Interviewer: The target is the immunity protein 40 domain-containing protein from Microcystis: MLKEQQLFDLYSSYGFTQGEELYLPISHSLNFLQDCQQNELAIIGIEGFIYENGEIIPQLDLIADFSSISTSDWQNYQNICNSAAKNFLLSVNIKDKSMVFNFVILSRYEWENSIYSRFK

The starting nanobody, numbered sequentially, is: QVQLQESGGGLVQAGGSLRLSCAASGNIISIATAGWYRQAPGKEREFVAGIKPNGITAYADSVKGRFTISRDNAKNTVYLQMNSLKPEDTAVYYCAVEYIRSGGSAKLIEYWGQGTQVTVSS

Folding the sequences together gives this model.
Amino acid sequence: MLKEQQLFDLYSSYGFTQGEELYLPISHSLNFLQDCQQNELAIIGIEGFIYENGEIIPQLDLIADFSSISTSDWQNYQNICNSAAKNFLLSVNIKDKSMVFNFVILSRYEWENSIYSRFK
Amino acid sequence: QVQLQESGGGLVQAGGSLRLSCAASGNIISIATAGWYRQAPGKEREFVAGIKPNGITAYADSVKGRFTISRDNAKNTVYLQMNSLKPEDTAVYYCAVEYIRSGGSAKLIEYWGQGTQVTVSS
């Protein structure tokens, strides 16, 4: 079972890191999602950007937030969030080869201690 | 950076009512999941009530039917209406918000208020 930071470290070479945030192109983002599913990690948010000249430029039409999905247990929460994340990524119209994505994820432990686990 | 300012706590007799307010300094309540937690002396902090951006609410079993969480996006404020108060409701009440920051990086952001004392006398 890989923790969040271990997964981010594995993917750092497939995109780039700025600050403590990982940015991935679409193809590696789909692989990252699969690994999250296998490691008890839920993707609760995605934001798309254009990366130009060292600058990360947010794309306002590429913001997704799955954090407030209601569910009775972790497995359902993880499955619903990661399915929604997959659908979002598959729906993106890639207009620029410098388009990259950043992810907000929760572990099972973090979910259990968050407000999101309270909406059962 | 967001600050949360709680108000409305105090001393009340059992069976009475109080309304707690949690005002956010930033314009984030419309996008945040907000909640109230409480902590009595010698006990762990416990969830009381929560409200999602879409208006869906959740309540701890011990307060269901007596407490109502709501929000006013125009005032950037979350409320907790507490009715039929019991001595067991005595605690420090904390407001918390969680939301995903956008622009520059996506990150889960959590802020807590400093708490407001509620004391219910028999």

All structures and binding effects discussed here are computed predictions, not experimental measurements.

What is the expected outcome of p.Lys52Tyr/p.Tyr99Leu/p.Ile100Lys/p.Ser102Asn relative to the starting sequence?

Designer: Binding is likely impaired, so the start remains the parent sequence. There, Lys52 in CDR2 hydrogen-bonds to target Ser68 and Ser70, and Ile100 in CDR3 rests against target Ile44 and Asp65. Binder Tyr99 and Ser102 make little contact. The variant cannot be placed reliably on the target, and no single mutation can be blamed.

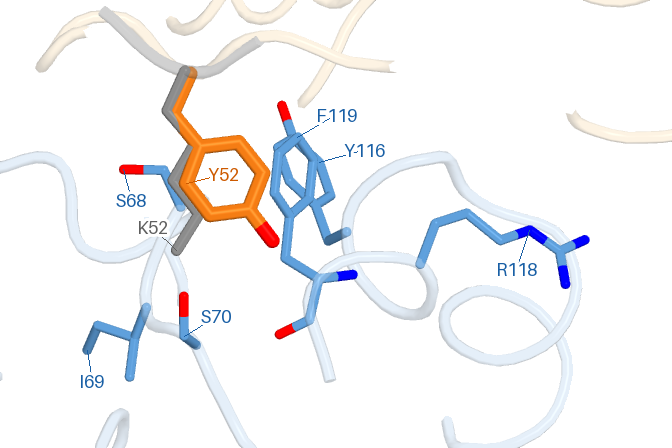
p.Lys52Tyr is overlaid on the parent pose near target Ser68, Ser70 and Phe119, with the old side chain gray, the new one orange and target residues blue. Dashes in these pictures mark polar contacts in a single prediction; the text follows the consensus of the predictions, so the two can differ.

Interviewer: Consider p.Lys52Phe. Does it raise, lower or preserve binding?

Designer: It raises predicted binding greatly, and this design becomes the parent sequence. Phe52 gives up the lysine's hydrogen bonds but keeps contact with target Ser68 and Phe119 and adds Ile69 and Tyr116. A flat ring probably suits this partly aromatic patch better than a flexible, charged chain. The gain comes even though binder Ala106 loses its backbone hydrogen bond to target Asn102.

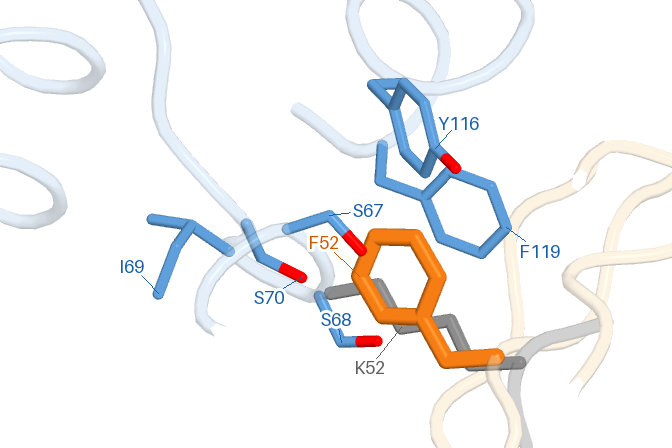
p.Lys52Phe is shown with target Ser68, Ile69, Tyr116 and Phe119.

Interviewer: Is the p.Ser102Phe variant a stronger binder?

Designer: Yes, it is predicted to be much stronger, and the mutation carries forward. The small serine in CDR3 only grazes target Glu47 and Ile63, whereas phenylalanine lies against both and reaches Ala64 and Asp65. The ring appears to cover surface that serine leaves unused. Elsewhere, binder Glu98 gains a hydrogen bond to the backbone of target Ile115, and the binder's Ala106 backbone bonds to target Glu47 and Asn102, while binder Gly104 loses its bond to target Tyr23.

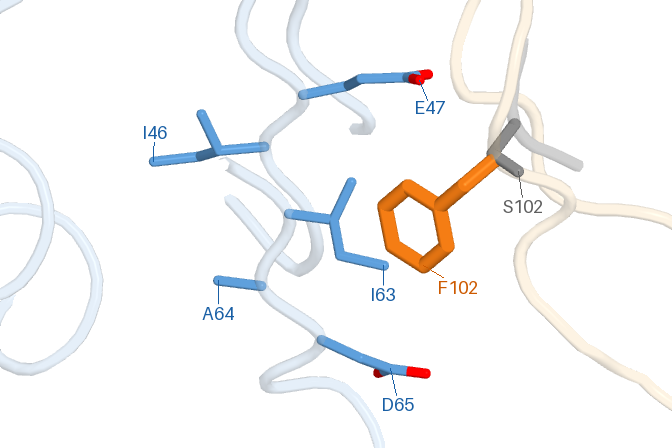
p.Ser102Phe is shown with target Glu47, Ile63, Ala64 and Asp65.

Interviewer: Does p.Ile51Pro/p.Ile100Phe/p.Gly104Ser/p.Leu108Ile show enhanced affinity over the parent sequence?

Designer: No, predicted affinity is sharply diminished, and the design is dropped. In the parent sequence, CDR3 residues Ile100 and Leu108 both touch target Ile44, and Leu108 also meets target Tyr116. Binder Ile51 and Gly104 are peripheral. Reshaping that hydrophobic pair could hurt, as could restricting the backbone by adding proline or removing glycine, but there is no dependable model of the complex to decide.

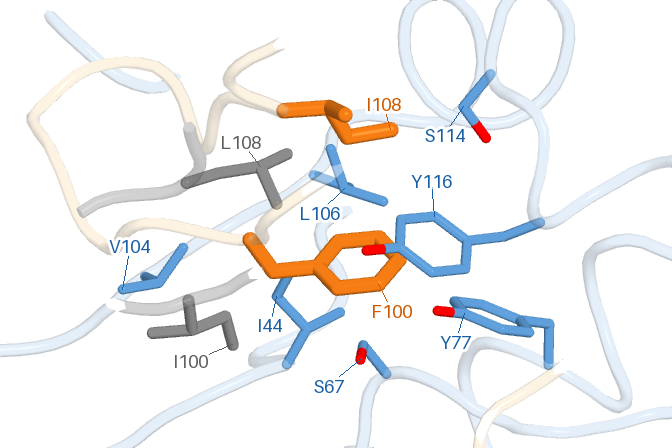
p.Ile100Phe/p.Leu108Ile is overlaid on the parent pose near target Ile44, Val104 and Tyr116.

Interviewer: What would you expect p.Ile100Phe alone to do to the strength of binding, if anything?

Designer: I would expect it to weaken binding, so Ile100 stays. Phenylalanine keeps the isoleucine's contacts with target Ile44, Asp65 and Val104 and adds Ser67. However, binder Glu98 loses contact with target Tyr116, and binder Ala106 loses its bond to target Glu47. The bulkier ring may make room for itself at its neighbours' expense.

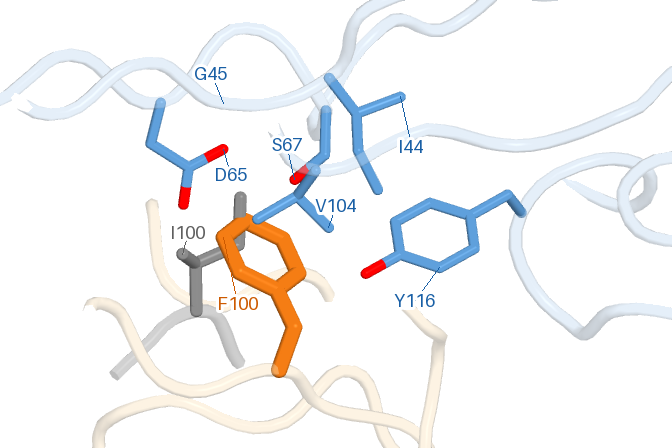
p.Ile100Phe is shown with target Ile44, Asp65, Ser67 and Val104.

Interviewer: Would p.Phe52His strengthen how the binder grips the target?

Designer: No, modelled binding stays roughly where it was, and the parent sequence keeps Phe52. Histidine still sits against target Ser68, Ile69, Tyr116 and Phe119, loses Ser70, and hydrogen-bonds to the Ile69 backbone. Binder Asn54 also bonds to the backbone of target Ser68. Either ring seems to serve, perhaps because the new hydrogen bonds only repay the cost of taking polar groups out of water.

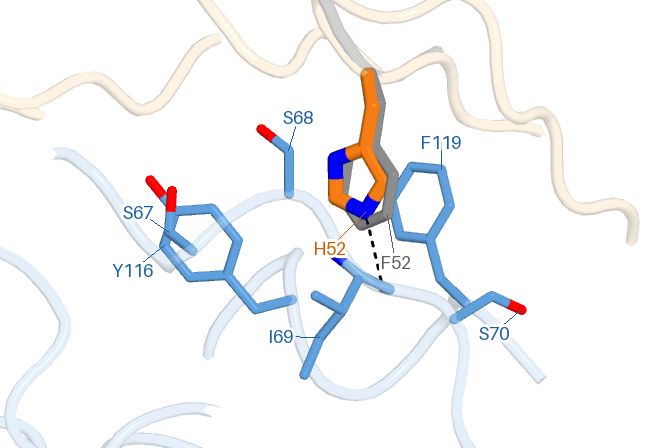
p.Phe52His is shown with target Ser68, Ile69, Tyr116 and Phe119.

Interviewer: What is the expected outcome of p.Phe52His/p.Gly103Ile/p.Ser105Pro/p.Ala106Pro relative to the parent sequence?

Designer: Binding is likely improved, and all four mutations carry forward. His52 again bonds to the backbone of target Ile69. In CDR3, Ile103 keeps the glycine's backbone bond to target Glu47 and adds contact with Pro58 and Leu60. Pro105 settles against target Glu21, which the serine only brushes. Pro106 trades the alanine's backbone bonds for packing against target Glu47, Asn102 and Val104, and binder Lys107 gains a salt bridge to target Glu21.

Since His52 alone makes little difference, the CDR3 changes probably matter, with the prolines perhaps stiffening the loop in its bound shape. This design cannot separate their contributions.

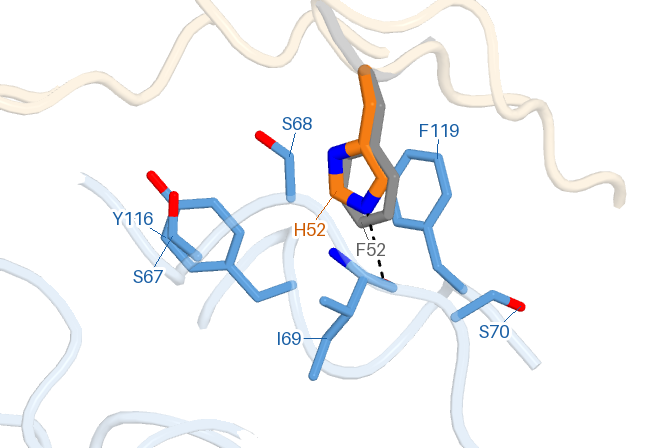
The p.Phe52His mutation of this design is shown with target Ser68, Ile69 and Phe119.

Interviewer: Consider p.Ile56Leu. Does it raise, lower or preserve binding?

Designer: It preserves predicted binding, and the parent sequence is unchanged. Both side chains at this CDR2 position only skim target Ser68, Ser70 and Phe119, so moving the branch point probably has little to act on.

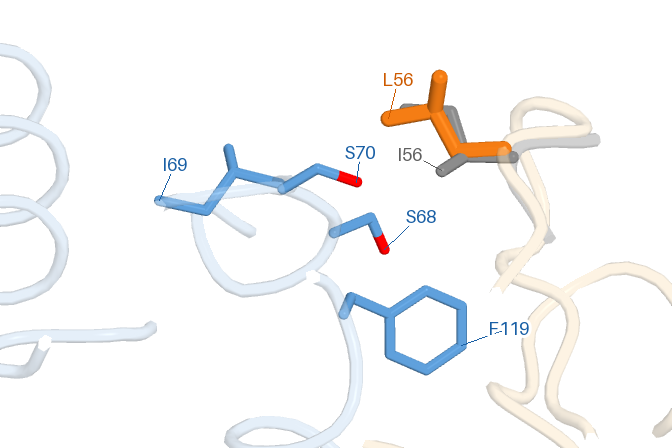
p.Ile56Leu is shown with target Ser68, Ser70 and Phe119.

Interviewer: Is the p.Gly35Asp/p.Ile51Leu/p.Ile100Ala/p.Pro105Ser variant a stronger binder?

Designer: No, it is predicted to be much weaker and is set aside. In the parent sequence, Gly35 in CDR1 and Ile51 in CDR2 lie at the fringes of target Ile115 and Phe119, respectively, while Ile100 meets target Ile44 and Pro105 meets target Glu21. No trustworthy arrangement emerges for the variant. Lost packing, a looser loop and a charge beside a hydrophobic residue are all possible causes.

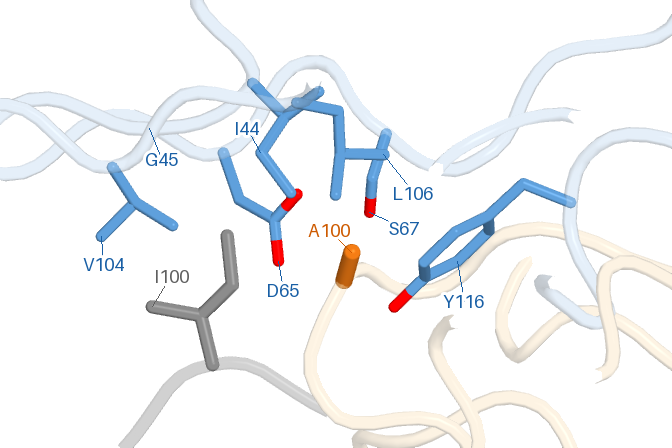
p.Ile100Ala is overlaid on the parent pose near target Ile44, Asp65 and Val104.

Interviewer: Does p.Lys107Arg show enhanced affinity over the parent sequence?

Designer: No, computed affinity is comparable, so Lys107 stays. Both residues form the salt bridge from CDR3 to target Glu21, which suggests that either positive group can do the job.

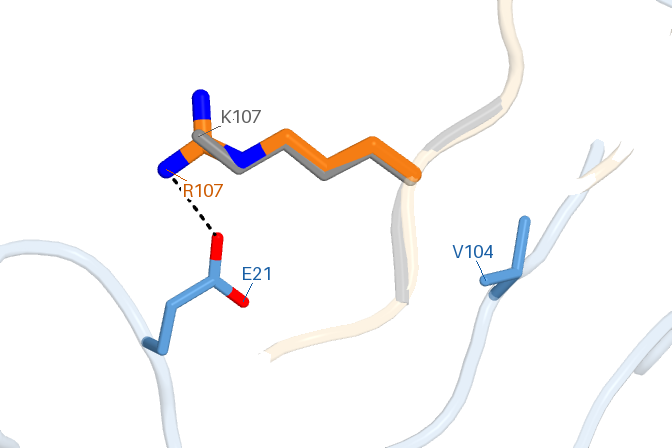
p.Lys107Arg is shown with target Glu21 and Val104.

Interviewer: What would you expect p.Gly50Met to do to binding, if anything?

Designer: It is expected to weaken it severely, and Gly50 is retained. This CDR2 glycine hardly contacts target Phe119. Methionine reaches target Arg118, but binder Thr33 loses contact with target Phe119, and His52 loses both its packing and its hydrogen bond with target Ile69. I infer that a long side chain here crowds the site and shifts the surrounding contacts, which a few new ones elsewhere do not make up for.

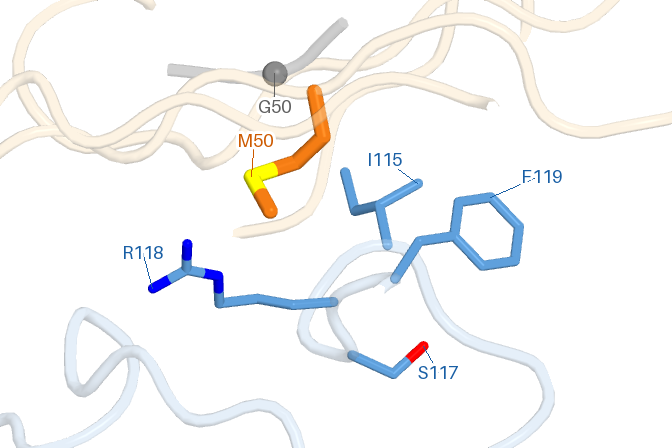
p.Gly50Met is shown with target Ile115, Arg118 and Phe119.

Interviewer: Would p.Gly50Asp/p.Asn54Ala/p.Phe102Tyr/p.Leu108Ala strengthen the grip?

Designer: No, the modelled grip is far weaker, and the parent sequence stands. The mutations put a charge at position 50, remove the asparagine that bonds to target Ser68, add a hydroxyl to the ring lying on target Glu47 and Ile63, and shorten the leucine covering target Ile44 and Tyr116. Any could contribute, but the variant's placement is too uncertain to tell.

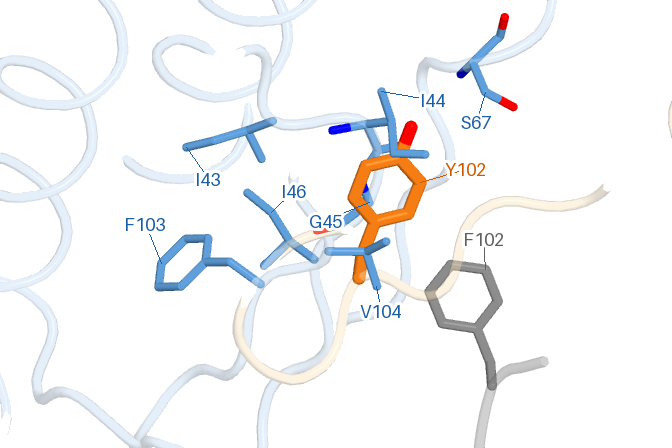
p.Phe102Tyr is overlaid on the parent pose near target Ile44, Gly45 and Ile46.

Interviewer: What is the expected outcome of p.Pro106Ala relative to the parent sequence?

Designer: Binding is predicted to be heavily impaired, so Pro106 stays. Alanine recovers the backbone hydrogen bonds to target Glu47 and Asn102 but loses the proline's packing against those residues and Val104. Over in CDR2, His52 and Asn54 also lose their bonds to the target backbone. This reversal isolates Pro106 as important in this sequence, plausibly because its ring both fills space and holds the loop in a shape that seats the whole binder.

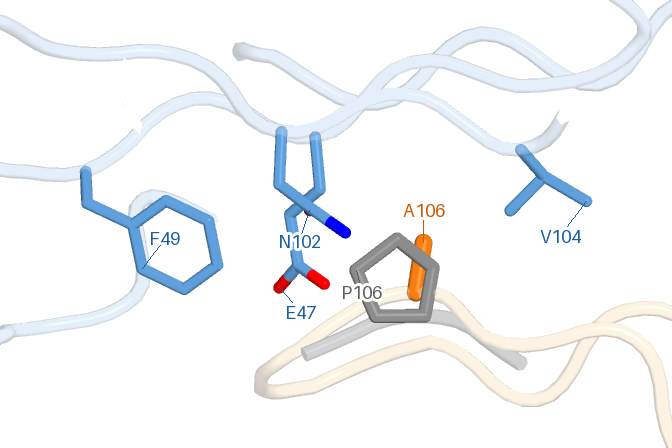
p.Pro106Ala is shown with target Glu47, Asn102 and Val104.

Interviewer: Consider p.Ile103Val. Does it raise, lower or preserve binding?

Designer: It preserves computed binding, and Ile103 remains. Valine keeps the backbone bond to target Glu47 and the contacts with Pro58 and Leu60, so isoleucine's extra carbon appears dispensable.

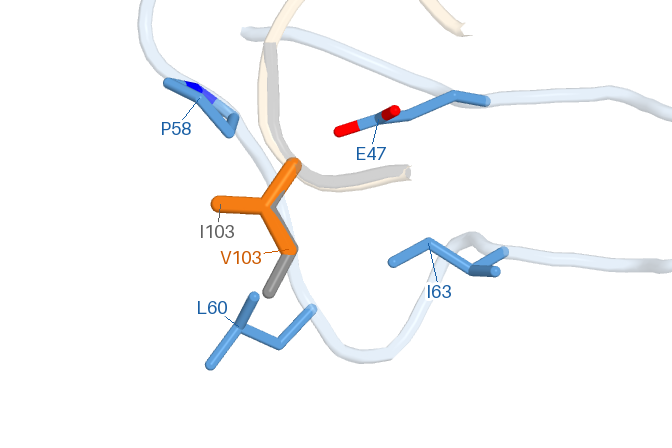
p.Ile103Val is shown with target Glu47, Pro58 and Leu60.

Interviewer: Is the p.Glu98Leu/p.Ile100Tyr/p.Phe102Ile/p.Pro106Asn variant a stronger binder?

Designer: No, it is predicted to be far weaker and is not kept. In the parent sequence, Glu98 lies along target Ser114, Ile115 and Tyr116 and bonds to the Ile115 backbone, which a leucine side chain cannot do. The design also enlarges Ile100 beside target Ile44 and removes the Phe102 and Pro106 rings next to target Glu47. Several CDR3 supports may fail together, though there is no reliable structure to show it.

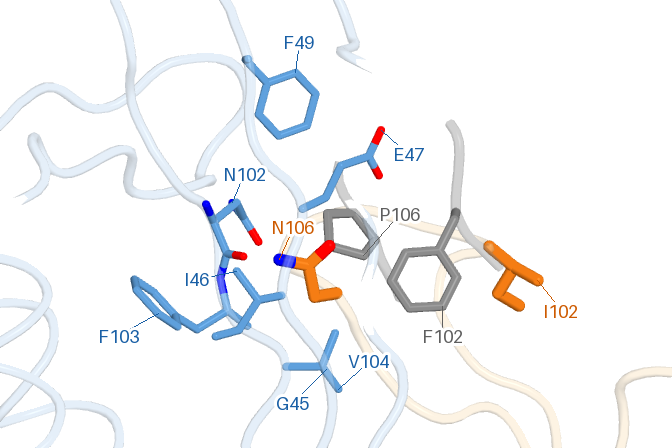
p.Phe102Ile/p.Pro106Asn is overlaid on the parent pose near target Glu47, Asn102 and Val104.

Interviewer: Does p.Ala96Gly show enhanced affinity over the parent sequence?

Designer: No, predicted affinity is comparable, and Ala96 stays. At the base of CDR3, either residue scarcely reaches target Ile115. Binder Trp112 gains contact with that isoleucine, without evident benefit.

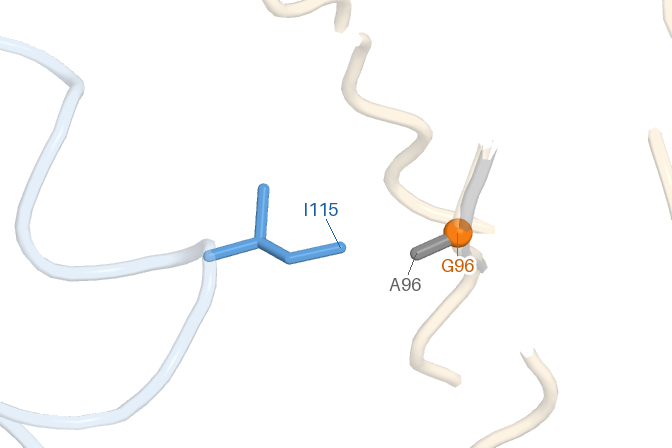
p.Ala96Gly is shown with target Ile115.

Interviewer: Which design comes out best overall?

Designer: The one carrying p.Lys52His/p.Ser102Phe/p.Gly103Ile/p.Ser105Pro/p.Ala106Pro. It is predicted to bind far better than the start, with a confidently modelled interface. Its sequence is: QVQLQESGGGLVQAGGSLRLSCAASGNIISIATAGWYRQAPGKEREFVAGIHPNGITAYADSVKGRFTISRDNAKNTVYLQMNSLKPEDTAVYYCAVEYIRFIGPPKLIEYWGQGTQVTVSS

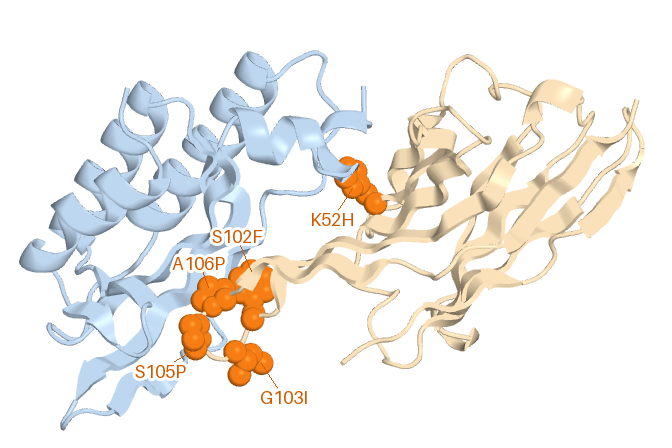
The whole final complex is shown with the target pale blue, the binder pale orange and side chains that differ from the start as orange spheres.

Interviewer: What does this target want from a binder?

Designer: The predictions favor a ring at binder position 52, phenylalanine or histidine, against target Ser68, Ile69 and Phe119. In CDR3, they favor phenylalanine at 102 over target Glu47 and Ile63 through Asp65, and proline at 106 against target Glu47, Asn102 and Val104. Isoleucine is preferred to phenylalanine at binder position 100, beside target Ile44. Single mutations support each of these choices.

Other features are present but less firmly established. Isoleucine or valine at 103 covers target Pro58 and Leu60, while Pro105 and a positive residue at 107 meet target Glu21. Binder Thr33, Phe47, Ala58, Glu98 and Leu108 together hold the target's stretch from Ser114 to Phe119.

The predictions argue against bulk at binder positions 50 and 100, and against giving up Pro106 to regain backbone hydrogen bonds. They favor side chains that cover unused surface while leaving the main neighbouring contacts in place.